Tuning an antibody Fv against a Flavobacterium integrase

The target, a site-specific integrase from an unclassified Flavobacterium (possibly just one domain): MTNYLKKFQDYLQLERNYSSHTVLAYSKDLLFFQSHLAKHFEEDNLLNVNYNQIRSWIIFLSENEISNTSINRKIASLKAFYKYLLKSKQID

The starting Fv: VH: EVQLVESGGGLVQPGGSLRLSCAASGFTFSRRSMHWVRQAPGKGLEWVAYILTSQGLISYADSVKGRFTISADTSKNTAYLQMNSLRAEDTAVYYCARGNVDPYIGFYFDYWGQGTLVTVSS VL: DIQMTQSPSSLSASVGDRVTITCRASQSVANLLAWYQQKPGKAPKLLIYSATSLQSGVPSRFSGSRSGTDFTLTISSLQPEDFATYYCQQSYNYPYTFGQGTKVEIK

The site is mostly helical, spanning His36 to Glu42 and Asn50 to Ile75, with hydrophobic residues such as Phe41, Ile59 and Phe60 among polar ones. Binder residues carry H: or L: for the heavy or light chain, and target residues have no prefix. Numbering runs sequentially along each chain, not by an antibody scheme. Every structure and binding outcome here is computed, and none is measured. Each candidate is built on and compared with the incumbent, the best design so far.

The first candidate puts glycine in place of L:Tyr92, a CDR-L3 residue resting on Phe41. This variant is predicted to lower affinity sharply. It yields no reliable bound structure, so new contacts cannot be read. Glycine probably costs both the aromatic packing and some loop rigidity.

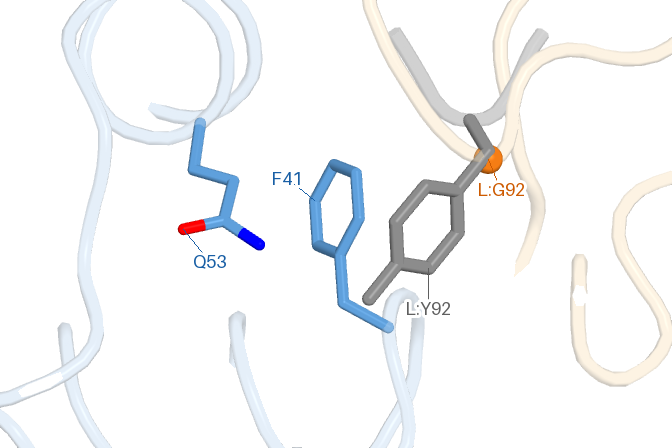
Glycine in place of L:Tyr92, overlaid on the earlier pose near Phe41 and Gln53, with the old side chain gray, the new residue orange and the target blue. Here and below, any dashes link polar atoms that lie close in one sampled model; the discussion ignores those that don't recur across predictions.

Next come phenylalanine in place of H:Gln55 and serine in place of H:Pro103. The glutamine, in CDR-H2, lies against Ile58 and Ile71 and hydrogen-bonds to Asn68. The proline, in CDR-H3, touches Phe60 and bonds to Lys39 through its backbone. This binder is predicted to outbind the incumbent and replaces it. H:Phe55 covers Ile58, Asn68, Ile71 and Ile75, while H:Ser103 only grazes His40. A ring plausibly suits that isoleucine patch, though neither change is tested alone.

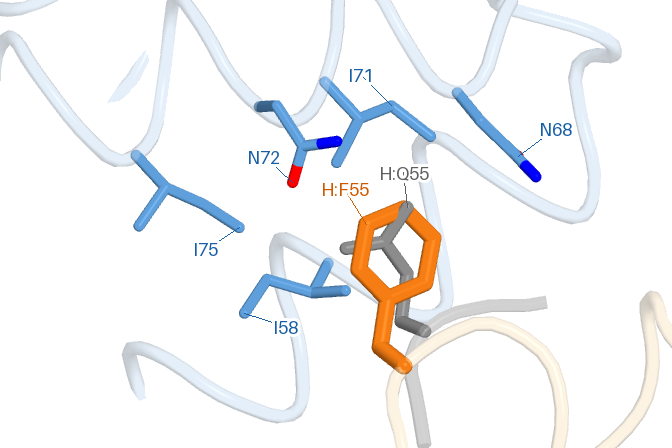
Phenylalanine in place of H:Gln55, with Ile58, Asn68, Ile71 and Ile75.

Another candidate has leucine in place of H:Gly99, which skims Glu63, and phenylalanine in place of L:Tyr94, which sits against Asn52. It is expected to attach more firmly, and both changes are kept. L:Phe94 adds Ile59 packing and a backbone hydrogen bond to Asn52, while H:Leu99 stays marginal. Dropping the hydroxyl may suit Ile59, but the credit belongs to the pair.

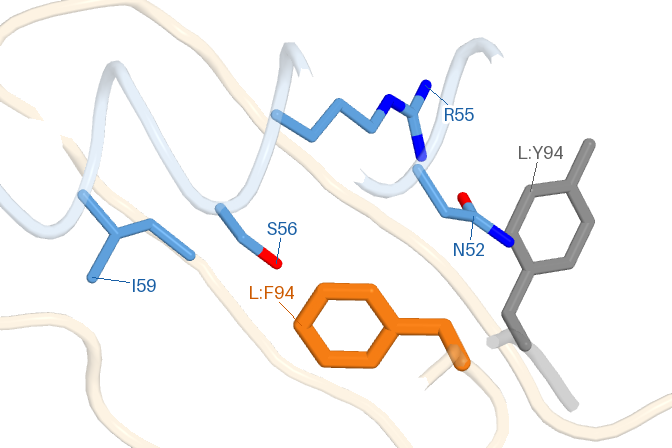
Phenylalanine in place of L:Tyr94, with Asn52, Ser56 and Ile59.

Now take isoleucine in place of H:Ser33, which contacts Ile59 and bonds to Glu63 through its backbone, and threonine in place of H:Ile105, which brushes His40. The modelled interaction is weakened. H:Ile33 keeps the same partners and H:Thr105 has no consistent one, while H:Arg31 loses bonds to Ser62 and Asn68. The branched side chain at H:33 may be crowding CDR-H1.

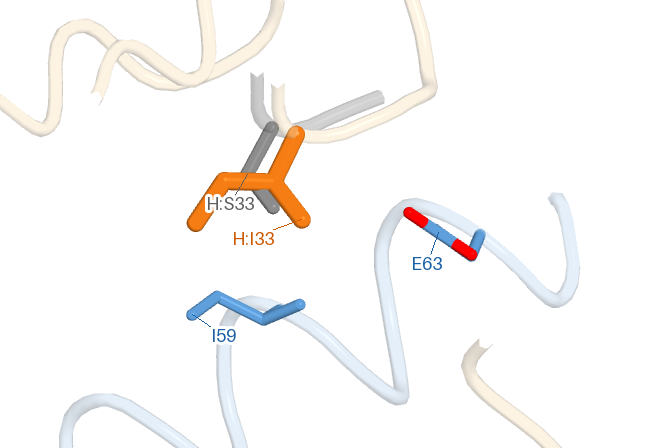
Isoleucine in place of H:Ser33, with Ile59 and Glu63.

The next change is tyrosine in place of H:Phe107, a CDR-H3 ring lying on Phe41 and Ser56. The computed verdict is improved binding, making this the incumbent. H:Tyr107 keeps that packing, extends it to His36 and His40, and hydrogen-bonds to His36 and the Ser56 backbone. Only a hydroxyl is added, so the likely benefit is reaching polar partners without giving up the ring.

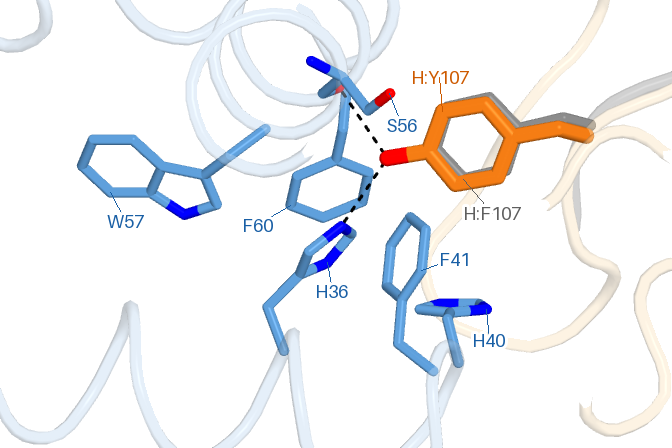
Tyrosine in place of H:Phe107, with His36, His40, Phe41 and Ser56.

Then comes phenylalanine in place of H:Tyr104, at the fringe of Lys39 and His40, with proline in place of L:Phe94, which engages Asn52 and Ile59. The prediction is weaker binding than the incumbent's. H:Phe104 remains peripheral, while L:Pro94 retains only packing on Asn52. Proline has neither an aromatic ring nor a backbone NH, making it the likelier cause.

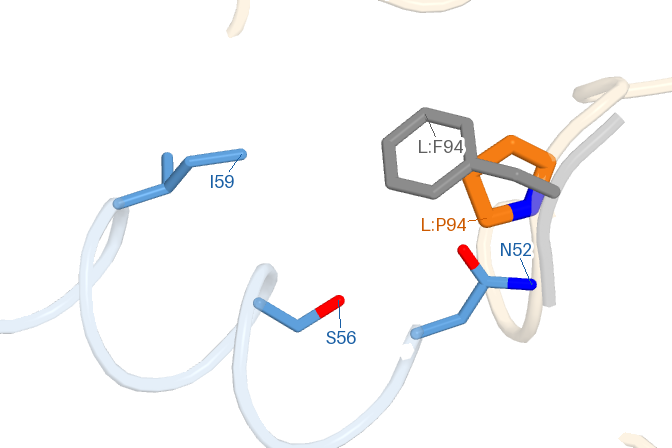
Proline in place of L:Phe94, with Asn52, Ser56 and Ile59.

Consider asparagine in place of H:Leu52, which nestles against Ile58, Ile59 and Ser62, and valine in place of L:Tyr92, which covers Phe41 and bonds to its backbone. The variant is predicted to be strongly affinity-lowering, and no dependable pose emerges. Either a polar amide beside the isoleucines or the missing ring at Phe41 could be responsible.

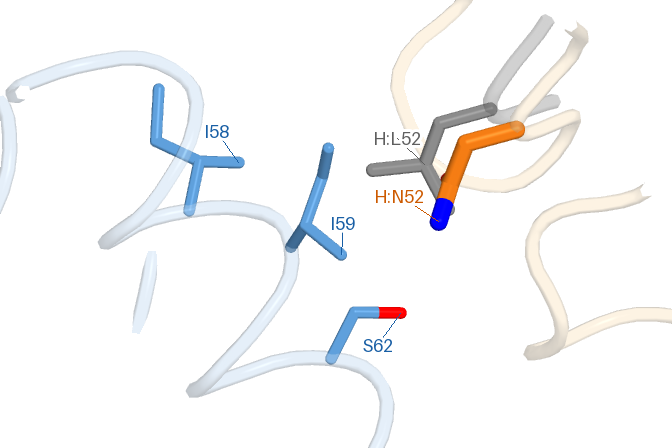
Asparagine in place of H:Leu52, with Ile58, Ile59 and Ser62.

Another candidate puts threonine in place of H:Tyr107, the ring contacting His36, His40, Phe41 and Ser56. In the model it underperforms the incumbent. H:Thr107 manages only a hydrogen bond to His40. A hydroxyl alone seems insufficient, presumably because the ring supplies both packing and reach.

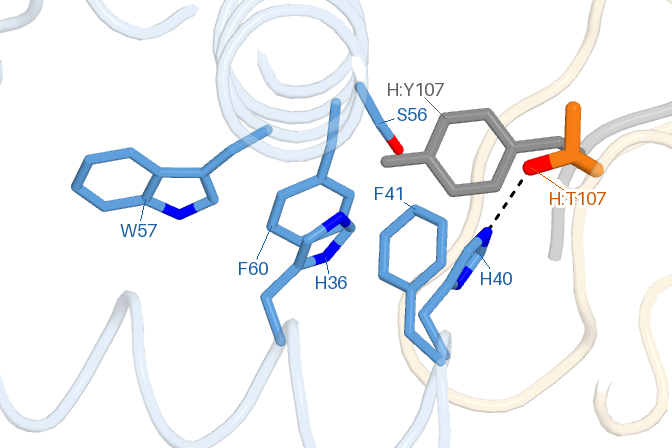
Threonine in place of H:Tyr107, with His36, His40, Phe41 and Ser56.

Next are histidine in place of H:Arg32, which forms a salt bridge with Glu63, and tyrosine in place of H:Ile105, still just brushing His40. Carrying both, the binder is expected to hold more firmly, and it becomes the incumbent. H:His32 packs against Glu63 and hydrogen-bonds to it, H:Tyr105 stays marginal, and neighboring H:Tyr104 settles onto Lys39. The salt bridge appears dispensable, but the contacts do not clearly explain the gain.

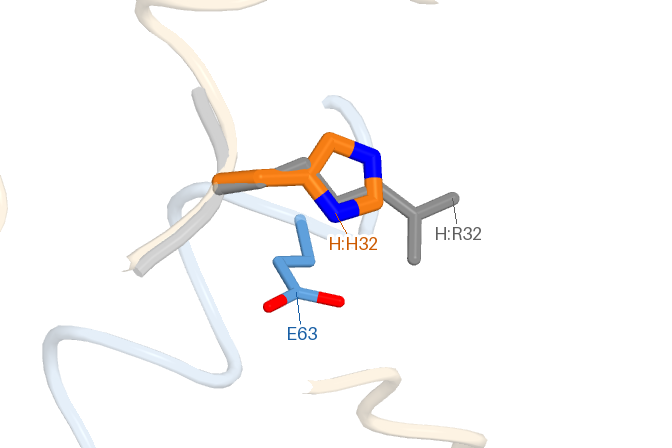
Histidine in place of H:Arg32, with Glu63.

Now try valine in place of H:Leu52, on Ile58, Ile59 and Ser62, with aspartate in place of L:Asn31, a CDR-L1 residue at the edge of Glu42. The predicted interaction weakens. The shorter H:Val52 reaches only Ile59, and L:Asp31 puts negative charge near Glu42. Lost packing and repulsion are both plausible causes.

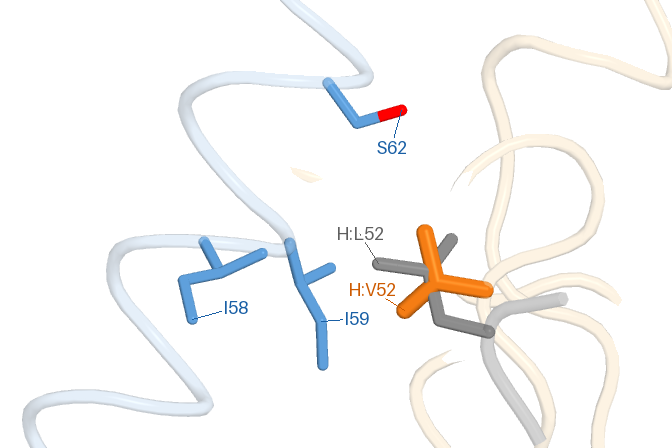
Valine in place of H:Leu52, with Ile58, Ile59 and Ser62.

The following candidate has serine in place of H:Tyr104, which leans on Lys39. The computed verdict is essentially unchanged binding, so the incumbent stays. H:Ser104 only skims Lys39 and His40, while the H:Ser103 backbone picks up a bond to Lys39. The ring apparently contributes little, or that bond compensates.

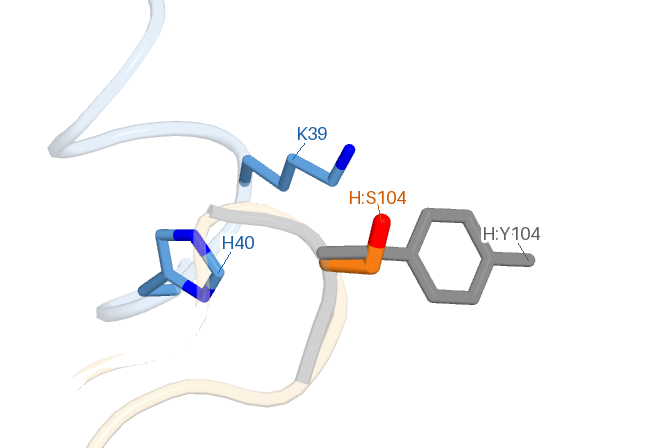
Serine in place of H:Tyr104, with Lys39 and His40.

Then come alanine in place of H:Ser103, which now touches Phe60 and bonds to His40 through its backbone, and arginine in place of L:Ser91, which has no stable target contact. Binding is predicted to fall below the incumbent's. H:Ala103 keeps the serine's contacts and L:Arg91 grazes Phe41, but L:Phe94 loses its Asn52 bond and Ile59 packing. The bulky arginine may be disturbing CDR-L3.

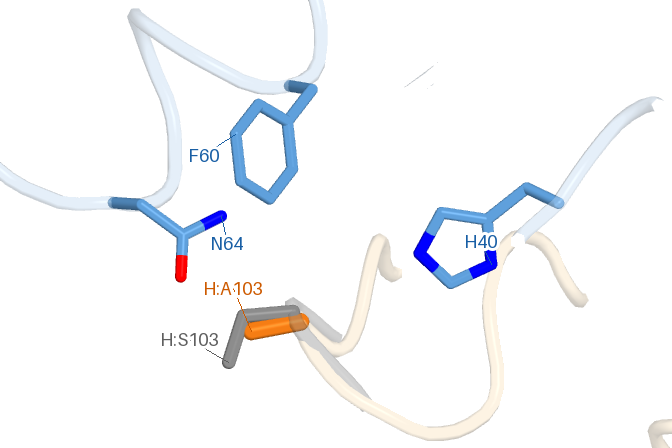
Alanine in place of H:Ser103, with His40, Phe60 and Asn64.

Another pairs phenylalanine in place of H:Tyr50, which rests on Ile59 and hydrogen-bonds to Arg55, with asparagine in place of H:Tyr104, on Lys39. It is predicted to roughly preserve affinity and is not carried forward. H:Phe50 keeps Ile59 but loses the Arg55 bond, while H:Asn104 bonds to Lys39. These effects may be small or may cancel.

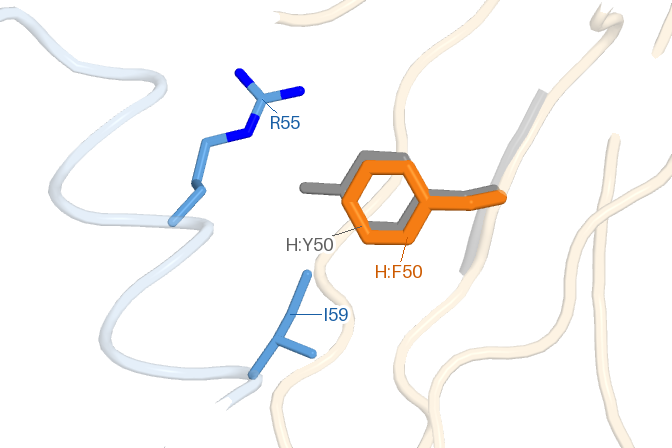
Phenylalanine in place of H:Tyr50, with Arg55 and Ile59.

Now take asparagine in place of both H:Arg31 and H:Val101. The arginine hydrogen-bonds to Ser62, Glu63, Ile66 and Asn68, while the valine lies on Phe60 and Glu63, with backbone bonds to Glu63 and Asn64. This binder is expected to fall far short of the incumbent. H:Asn31 keeps only its backbone bonds to Ser62 and Glu63, and H:Asn101 hardly meets the target. Asparagine probably lacks both arginine's reach and valine's hydrophobic fit, though their shares cannot be separated.

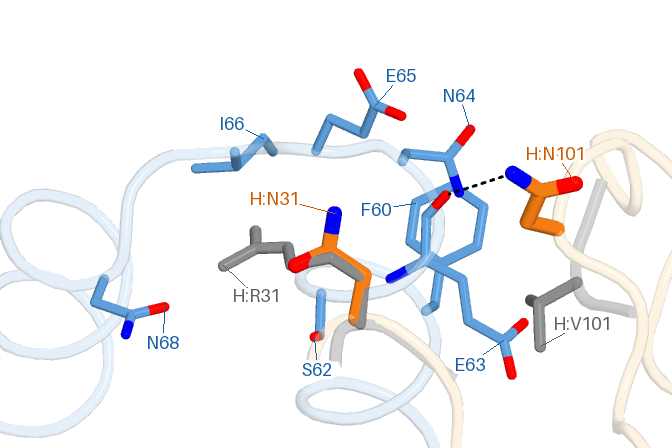
Asparagine in place of H:Arg31 and H:Val101, with Phe60, Ser62, Glu63, Asn64, Ile66 and Asn68.

The next change is phenylalanine in place of H:Leu57, which lies along Arg55 and Ile58. The model has it attaching about as firmly, so the leucine stays. H:Phe57 touches the same residues, suggesting that extra bulk finds nothing more to cover.

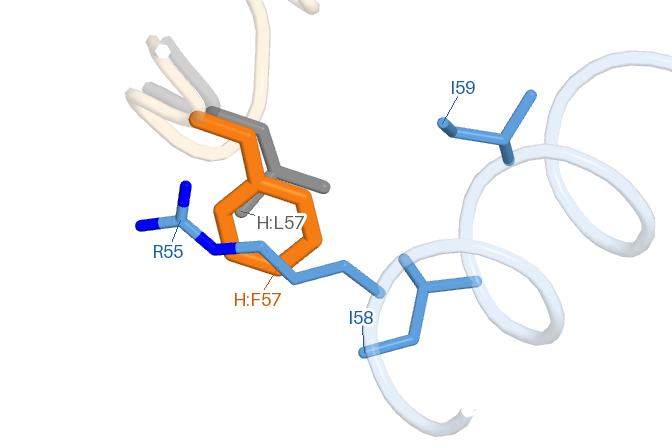
Phenylalanine in place of H:Leu57, with Arg55, Ile58 and Ile59.

The best design overall is therefore the incumbent, carrying H:His32, H:Phe55, H:Leu99, H:Ser103, H:Tyr105, H:Tyr107 and L:Phe94. It has a confidently modelled interface and is predicted to bind far better than the start.

Its sequence: VH: EVQLVESGGGLVQPGGSLRLSCAASGFTFSRHSMHWVRQAPGKGLEWVAYILTSFGLISYADSVKGRFTISADTSKNTAYLQMNSLRAEDTAVYYCARLNVDSYYGYYFDYWGQGTLVTVSS VL: DIQMTQSPSSLSASVGDRVTITCRASQSVANLLAWYQQKPGKAPKLLIYSATSLQSGVPSRFSGSRSGTDFTLTISSLQPEDFATYYCQQSYNFPYTFGQGTKVEIK

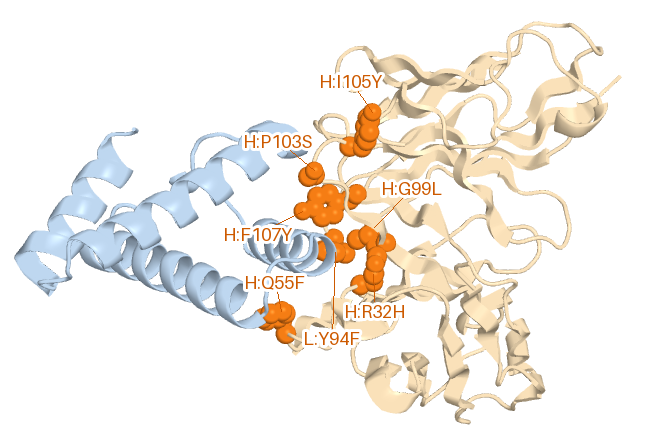
The final complex, with the target pale blue, the binder pale orange and side chains that differ from the start as orange spheres.

For this target, the predictions favor aromatic rings around Phe41. The clearest evidence is for tyrosine at H:107, whose hydroxyl also reaches His36 and the Ser56 backbone, and for keeping tyrosine at L:92. Over the isoleucine-rich surface they favor leucine at H:52 and phenylalanine at H:55 and L:94, with valine at H:101 against Phe60. The polar stretch from Ser62 to Asn68 appears to suit a long hydrogen-bond donor, arginine, at H:31, with histidine at H:32 facing Glu63. These latter preferences all rest on paired changes and are less certain.

There is latitude at H:104 and H:57. The predictions argue against shrinking H:107 or L:92 and, more tentatively, against short or polar side chains at H:52, asparagine at H:31 or H:101, proline at L:94, added bulk at H:33 or L:91, and negative charge beside Glu42.